Editing a nanobody against a tautomerase-like protein

An arginine at the end of a helix marks this site on a tautomerase-like protein from Actinomycetes, with aspartates and a tryptophan nearby. The binder is a 115-residue nanobody. Every structure and outcome here is a prediction, with no affinity measurement behind it.

Target, possibly one domain of the protein: MPTITIDTPAPRPARRRAIAVRLTRWFADRGVDPAHVVIRFVDTGADTVFTGAVPVDALVRDADALPFASVTCCVGPDRDEWFRADLADEIAAALRVTEQTPFVHLEFRPTAPSLVYFARRGRLVRADQPGSPQKQGNQNR

Starting nanobody: QVQLQESGGGLVQAGGSLRLSCAVSGIIFSLAAMYWYRQAPGKQRELVAIIYVSGSTRYADSAKGRFTISRDNTKNTVYLQMDNLKPEDTAVYYCNAAYNDDGYWGQGTQVTVSS

Modelled complex:
Amino acid sequence: MPTITIDTPAPRPARRRAIAVRLTRWFADRGVDPAHVVIRFVDTGADTVFTGAVPVDALVRDADALPFASVTCCVGPDRDEWFRADLADEIAAALRVTEQTPFVHLEFRPTAPSLVYFARRGRLVRADQPGSPQKQGNQNR
Amino acid sequence: QVQLQESGGGLVQAGGSLRLSCAVSGIIFSLAAMYWYRQAPGKQRELVAIIYVSGSTRYADSAKGRFTISRDNTKNTVYLQMDNLKPEDTAVYYCNAAYNDDGYWGQGTQVTVSS
């Protein structure tokens, strides 16, 4: 169950929706149930993210470009290096990272499905139970 | 039950060709991303080729220009066409399906390339 958290100055709602749809489709293309993809934006302003003891917002030079982003990707531990590199490229494209973007940081956190819980019928259940993808008749979950 | 059944392996001379097949049942095949892996004796299993749900493909450097992955969603089957085979391609080849957050493996088919 992938979770992508994007710390950046909040894009307009339509832009956030477009990024979420694009990334969800990217995962669906790789056999992930879209309902299990979580894209979270965290509106991140001045004096919140620092590198080299300098706030990253002070490095911004182009008001029309992505000012900065700090991204955390929780993905399964079975994902290999080329999967991670490919996802990083897709996130950079989705966020419109350019040579004018002074700071982008992305971290992968391997997260087993047994460590992820979500709500079903008012209870939190593990992502690898119940409703396993292998069960007959569960095609529309 | 999800089943993946590889076929098409065998013994072939260097420079020859083989076509591997993997028939899949128990899932909605058109929603699966399909992978070929291989494992030579004493080595770790390595990715060979991918065909995504969209039909786009990716290849390991060792396979580029020689191997072609394809799929037929009407037959629930993925293929690996292997051309210009070399002795270093000798391995057990595994089909893998990524579907609904899970991965499913076939039993493997042996490919042996003699010099």

Numbering runs sequentially along each chain, without an antibody scheme. At the start, the binder's CDR1 and CDR2 meet the target's helix at D29 and R30, and CDR3 follows the adjoining loop from G31 toward H36. The target's W82 and D86 lie on another helix. Each step edits the baseline, the best design so far.

What does S54D/A98D/D102S do to the binder? S54 in CDR2 hydrogen-bonds to the target's D29. In CDR3, A98 grazes the target's R30 and G31, and D102 has no lasting contact. Predicted binding is much weaker, and no reliable pose emerges. An aspartate facing D29 may be repelled, but the edits cannot be judged separately.

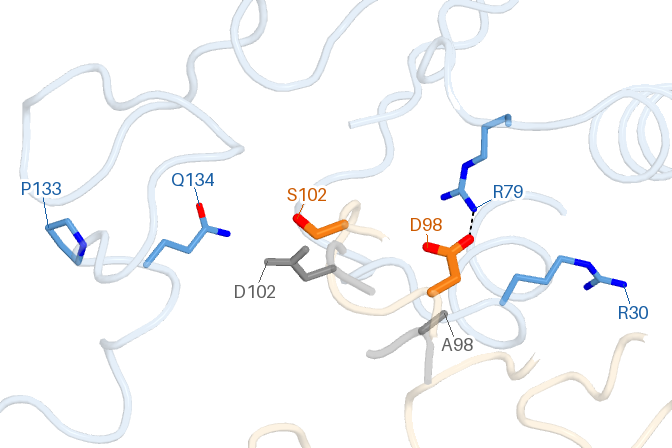
A98D and D102S near the target's R30 and R79, with old side chains gray, new ones orange and target residues blue. Only one of the repeated predictions is pictured each time, with dashes for its possible hydrogen bonds; the description keeps to bonds found in a majority of the models.

How does R58K fare in CDR2, where the arginine forms a salt bridge with the target's D86? It comes out ahead in the prediction and becomes the baseline. Lysine keeps the bridge and also rests against the target's W82, though its charge lies near R30. Its slimmer tip may let the hydrocarbon chain fit better against the ring.

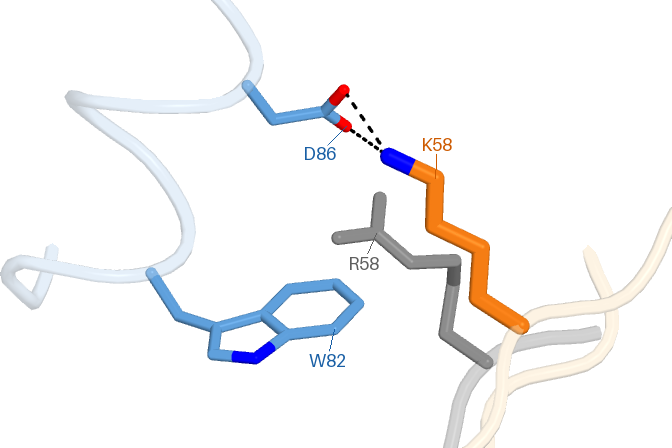
R58K with the target's W82 and D86.

What about Y59R next door, replacing a tyrosine that only brushes the target's W82? The modelled interface deteriorates, so the edit is dropped. Arginine brushes W82 too, and the contacts do not explain the loss.

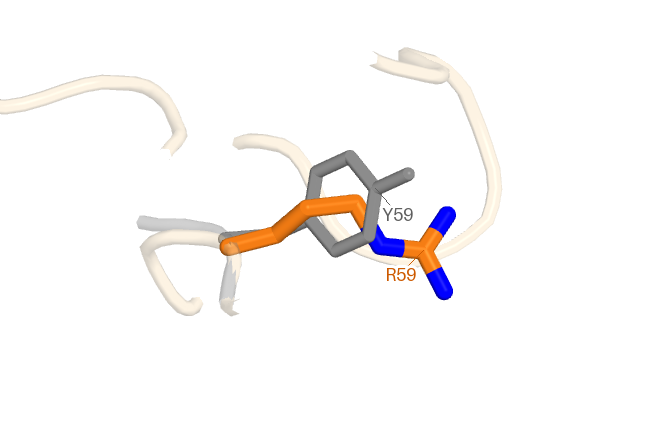
Y59R, with no target residue close enough to draw.

What follows from Y52K/G103K? Y52 in CDR2 lies against the target's D29 and R30, while G103 in CDR3 has no regular partner. Predicted binding is stronger, and both edits are carried forward. K52 preserves the packing, despite its charge being near R30. K103 makes a salt bridge with the target's D78, close to the positive R79. Elsewhere, the binder's K58 now packs against D86, and its D101 sits near the target's like-charged D33. Added positive charge plausibly suits this aspartate-rich surface, though this step cannot divide the credit.

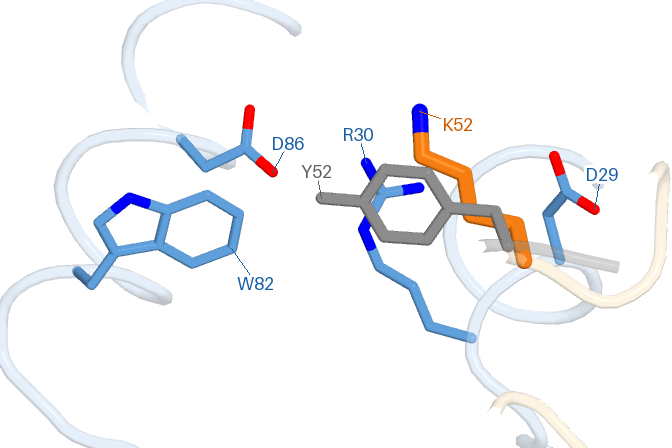
Y52K with the target's D29, R30, W82 and D86.

How does the binder respond to A33Q/S54V? A33 in CDR1 sits against the target's R30, and S54 hydrogen-bonds to D29. The variant falls far behind in the prediction, with no dependable pose. Glutamine may crowd R30, and valine has no hydroxyl to offer D29. Either could be responsible.

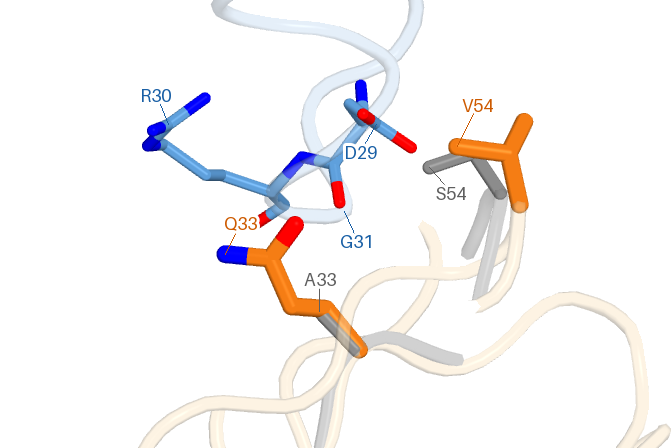
A33Q and S54V laid onto the baseline's pose, with the target's D29, R30 and G31.

What happens with S54Y alone, where serine engages the target's D29 through both backbone and side chain? Predicted binding is weaker. The backbone hydrogen bond survives, but the side-chain bond is lost. Tyrosine probably holds its hydroxyl too far out to stand in for serine's.

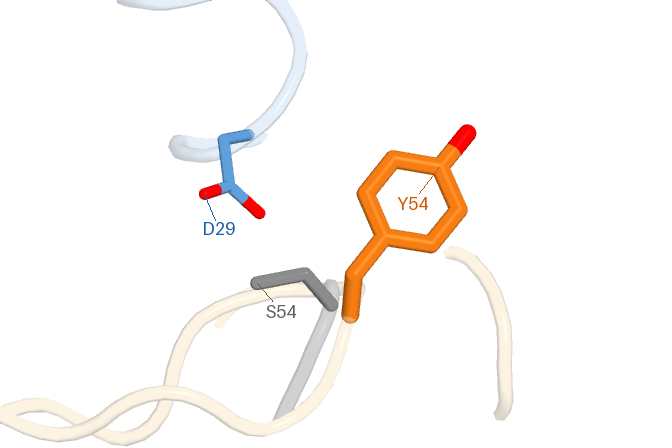
S54Y beside the target's D29.

What is the effect of V53N in CDR2? The valine packs against the target's D29 and hydrogen-bonds to it through the backbone. The modelled interface deteriorates sharply. Asparagine keeps the packing and the bond between backbones, and adds a bond to the backbone of the target's A28, but loses the other backbone-mediated bond to D29. A branched, nonpolar side chain may hold this turn in better shape.

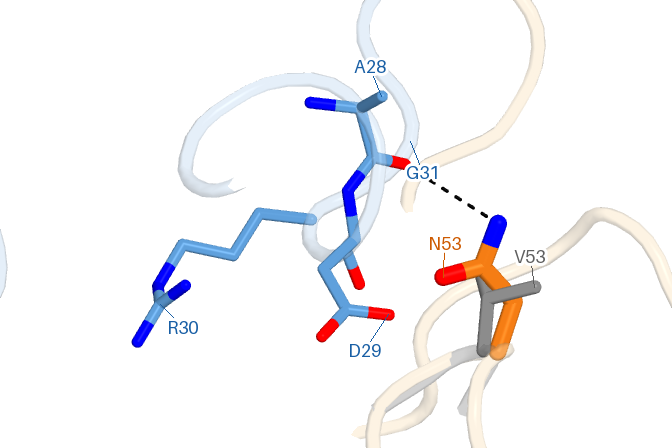
V53N with the target's A28 through G31.

Where does G26R/Y59S/D101L lead? G26 in CDR1 makes no steady contact, and Y59 skims the target's W82. D101 in CDR3 hydrogen-bonds to the target's H36 and to the backbone at G31 and D33. Predicted binding is far weaker. The pose shifts, and L101 trades those bonds for packing against the target's M1, H36, P113 and A127. The binder's K103 loses its bridge to D78, while R26 and S59 find no steady partner. Losing the polar anchor at 101 is a likely cause, though the other edits may contribute.

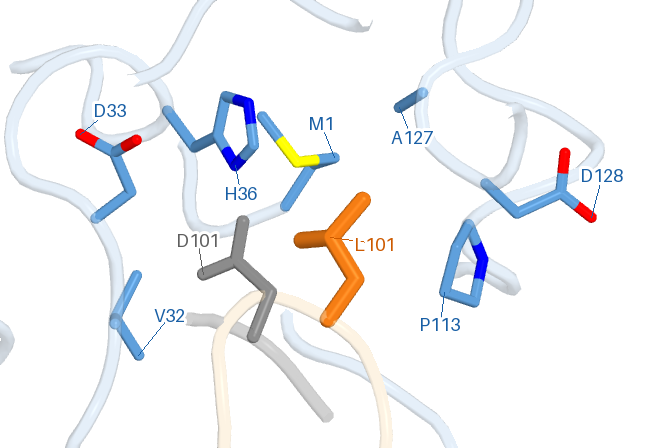
D101L among the target's M1, D33, H36, P113 and A127.

And D101W by itself, replacing that same hydrogen-bonding aspartate? It comes out behind in the prediction. Tryptophan packs against the target's H36 and P113 and bonds to the backbone of A127, but the original hydrogen bonds vanish. Again the pose moves and the K103 bridge breaks. A bulky group here seems to pull the binder out of register.

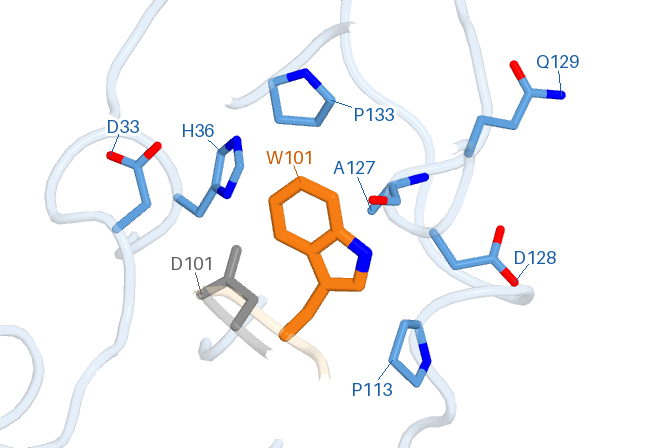
D101W with the target's D33, H36, P113 and A127.

What does A33Y do at the alanine resting on the target's R30? Predicted binding drops steeply, and no trustworthy pose remains. Together with the earlier variant carrying glutamine here, this suggests room for only a small side chain.

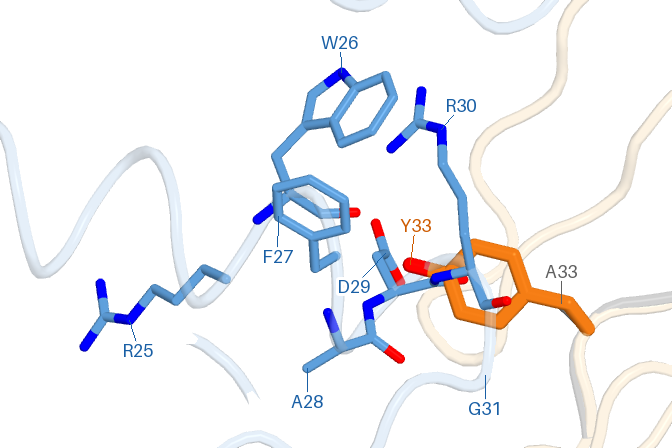
A33Y laid onto the baseline's pose, with the target's R25 through G31.

How does V53I compare, at the valine that packs and hydrogen-bonds against the target's D29? The modelled interface improves, and this becomes the baseline. Isoleucine retains all of valine's contacts. It is likewise branched and nonpolar, and its extra carbon may fill the space more snugly, although no new contact at this position confirms that.

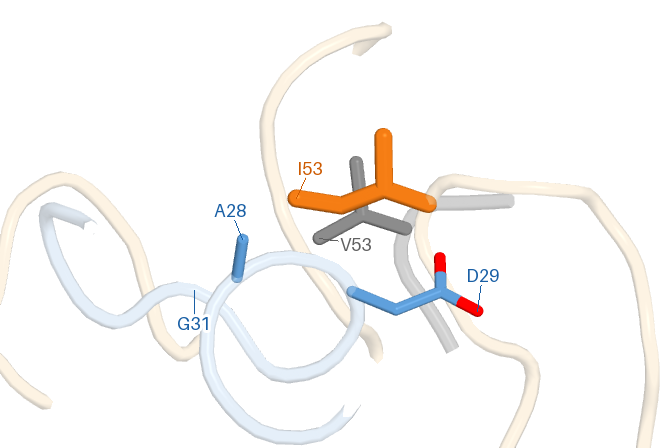
V53I with the target's A28, D29 and G31.

What comes of A98E, at the alanine that lightly touches the target's R30 and G31? The design lands far behind in the prediction and has no reliable pose, so it is set aside. No contacts are available to explain why. One possibility is that CDR3, already carrying D101 and D102, becomes too acidic.

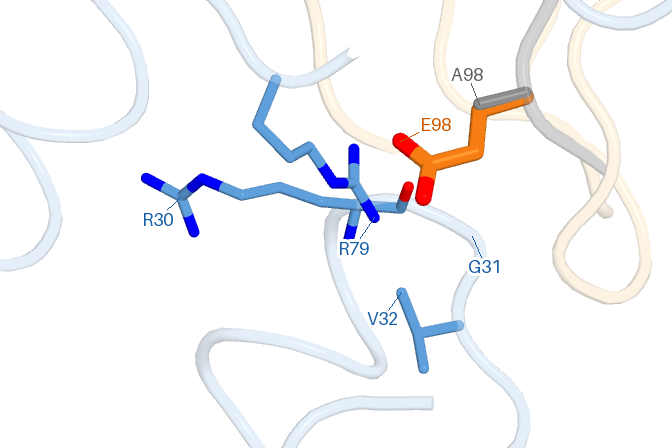
A98E laid onto the baseline's pose, with the target's R30, G31, V32 and R79.

What about S56G/A98E/D101S? S56 in CDR2 grazes the target's D29, A98 grazes R30 and G31, and D101 bonds to G31, D33 and H36 while sitting near D33's negative charge. Predicted binding is stronger, and all three edits enter the baseline. E98 packs against R30 and G31 and forms a salt bridge with the target's R79. S101 keeps the hydrogen bonds without the charge conflict, G56 has no steady contact, and K103 now also packs against D78. Since A98E alone fares so poorly, its effect depends on the accompanying edits. Removing the charge at 101 may be what accommodates it, but S56G could matter too.

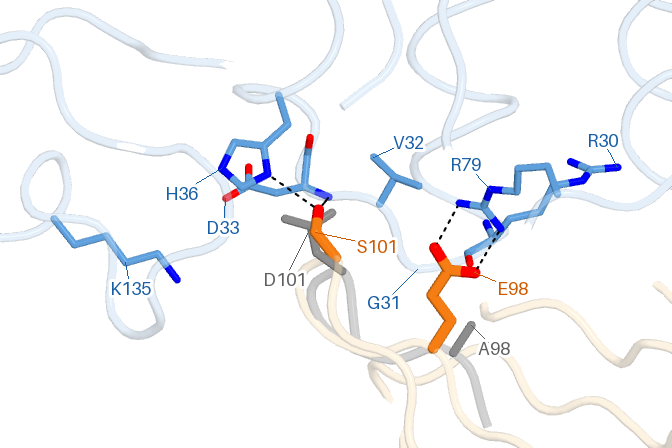
D101S and A98E with the target's R30, G31, D33, H36 and R79.

How does K52Y/E98Q/S101D turn out? K52 lies against the target's D29 and R30, E98 bridges to R79, and S101 bonds to G31, D33 and H36. The modelled interface deteriorates greatly. Y52 gains hydrogen bonds to the target's R30 and D86, but Q98 gives up the packing and has only a hydrogen bond to R79. D101 brings negative charge back beside D33. The less favorable charge pairing probably outweighs the added bonds, though no single edit can be blamed.

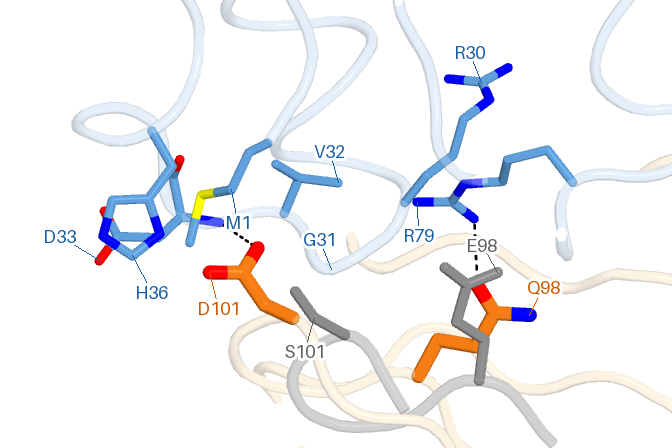
S101D and E98Q with the target's R30, G31, D33, H36 and R79.

What does K52Y do alone, at the lysine lying against the target's D29 and R30? It comes out behind in the prediction. Tyrosine packs against the same residues, while the binder's K103 loses its packing against D78. This isolates a preference for lysine at 52, perhaps because the surrounding aspartates outweigh repulsion from R30.

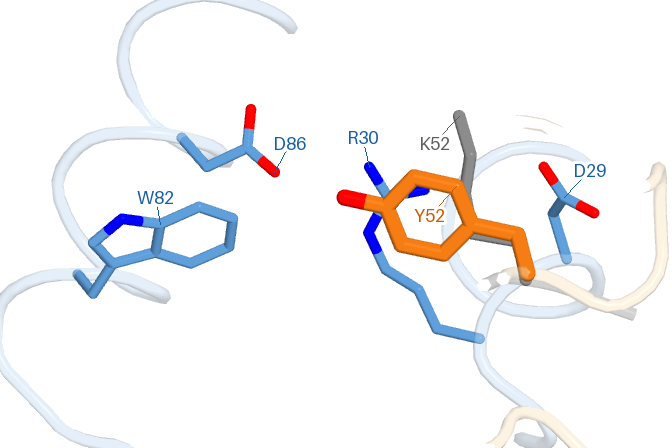
K52Y with the target's D29, R30, W82 and D86.

The best design overall carries Y52K/V53I/S56G/R58K/A98E/D101S/G103K. Its predicted binding is far stronger than the starting nanobody's, and its interface is modelled with confidence.

Final nanobody: QVQLQESGGGLVQAGGSLRLSCAVSGIIFSLAAMYWYRQAPGKQRELVAIIKISGGTKYADSAKGRFTISRDNTKNTVYLQMDNLKPEDTAVYYCNAEYNSDKYWGQGTQVTVSS

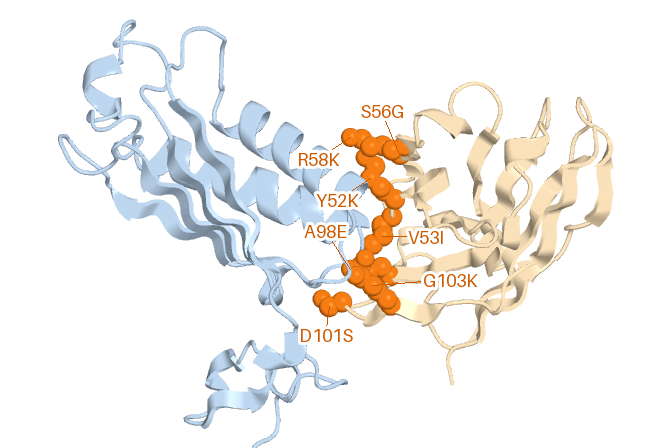
The final complex, with the target pale blue, the binder pale orange and side chains that differ from the start as orange spheres.

Around the target's D29 and R30, the predictions favor a small alanine at binder position 33, lysine at 52, a branched nonpolar residue at 53 and serine's short hydroxyl at 54. At the target's W82, they favor packing from the binder's L47, I50 and K58, with that lysine also pairing with D86. In CDR3, the favored arrangement has the backbones of N100 and S101 bonding to the target's G31, S101 also reaching D33 and H36, and E98 and K103 pairing with R79 and D78 respectively, although these side-chain edits are tested only in combinations when they come out ahead.

The predictions disfavor bulk at binder positions 33 and 101, asparagine at 53, replacing S54 or Y59 with the residues tried, and an acid at 98 while D101 and S56 remain. Overall, they favor preserving the hydrogen bonds along the target's helix end and loop, then matching charges around them.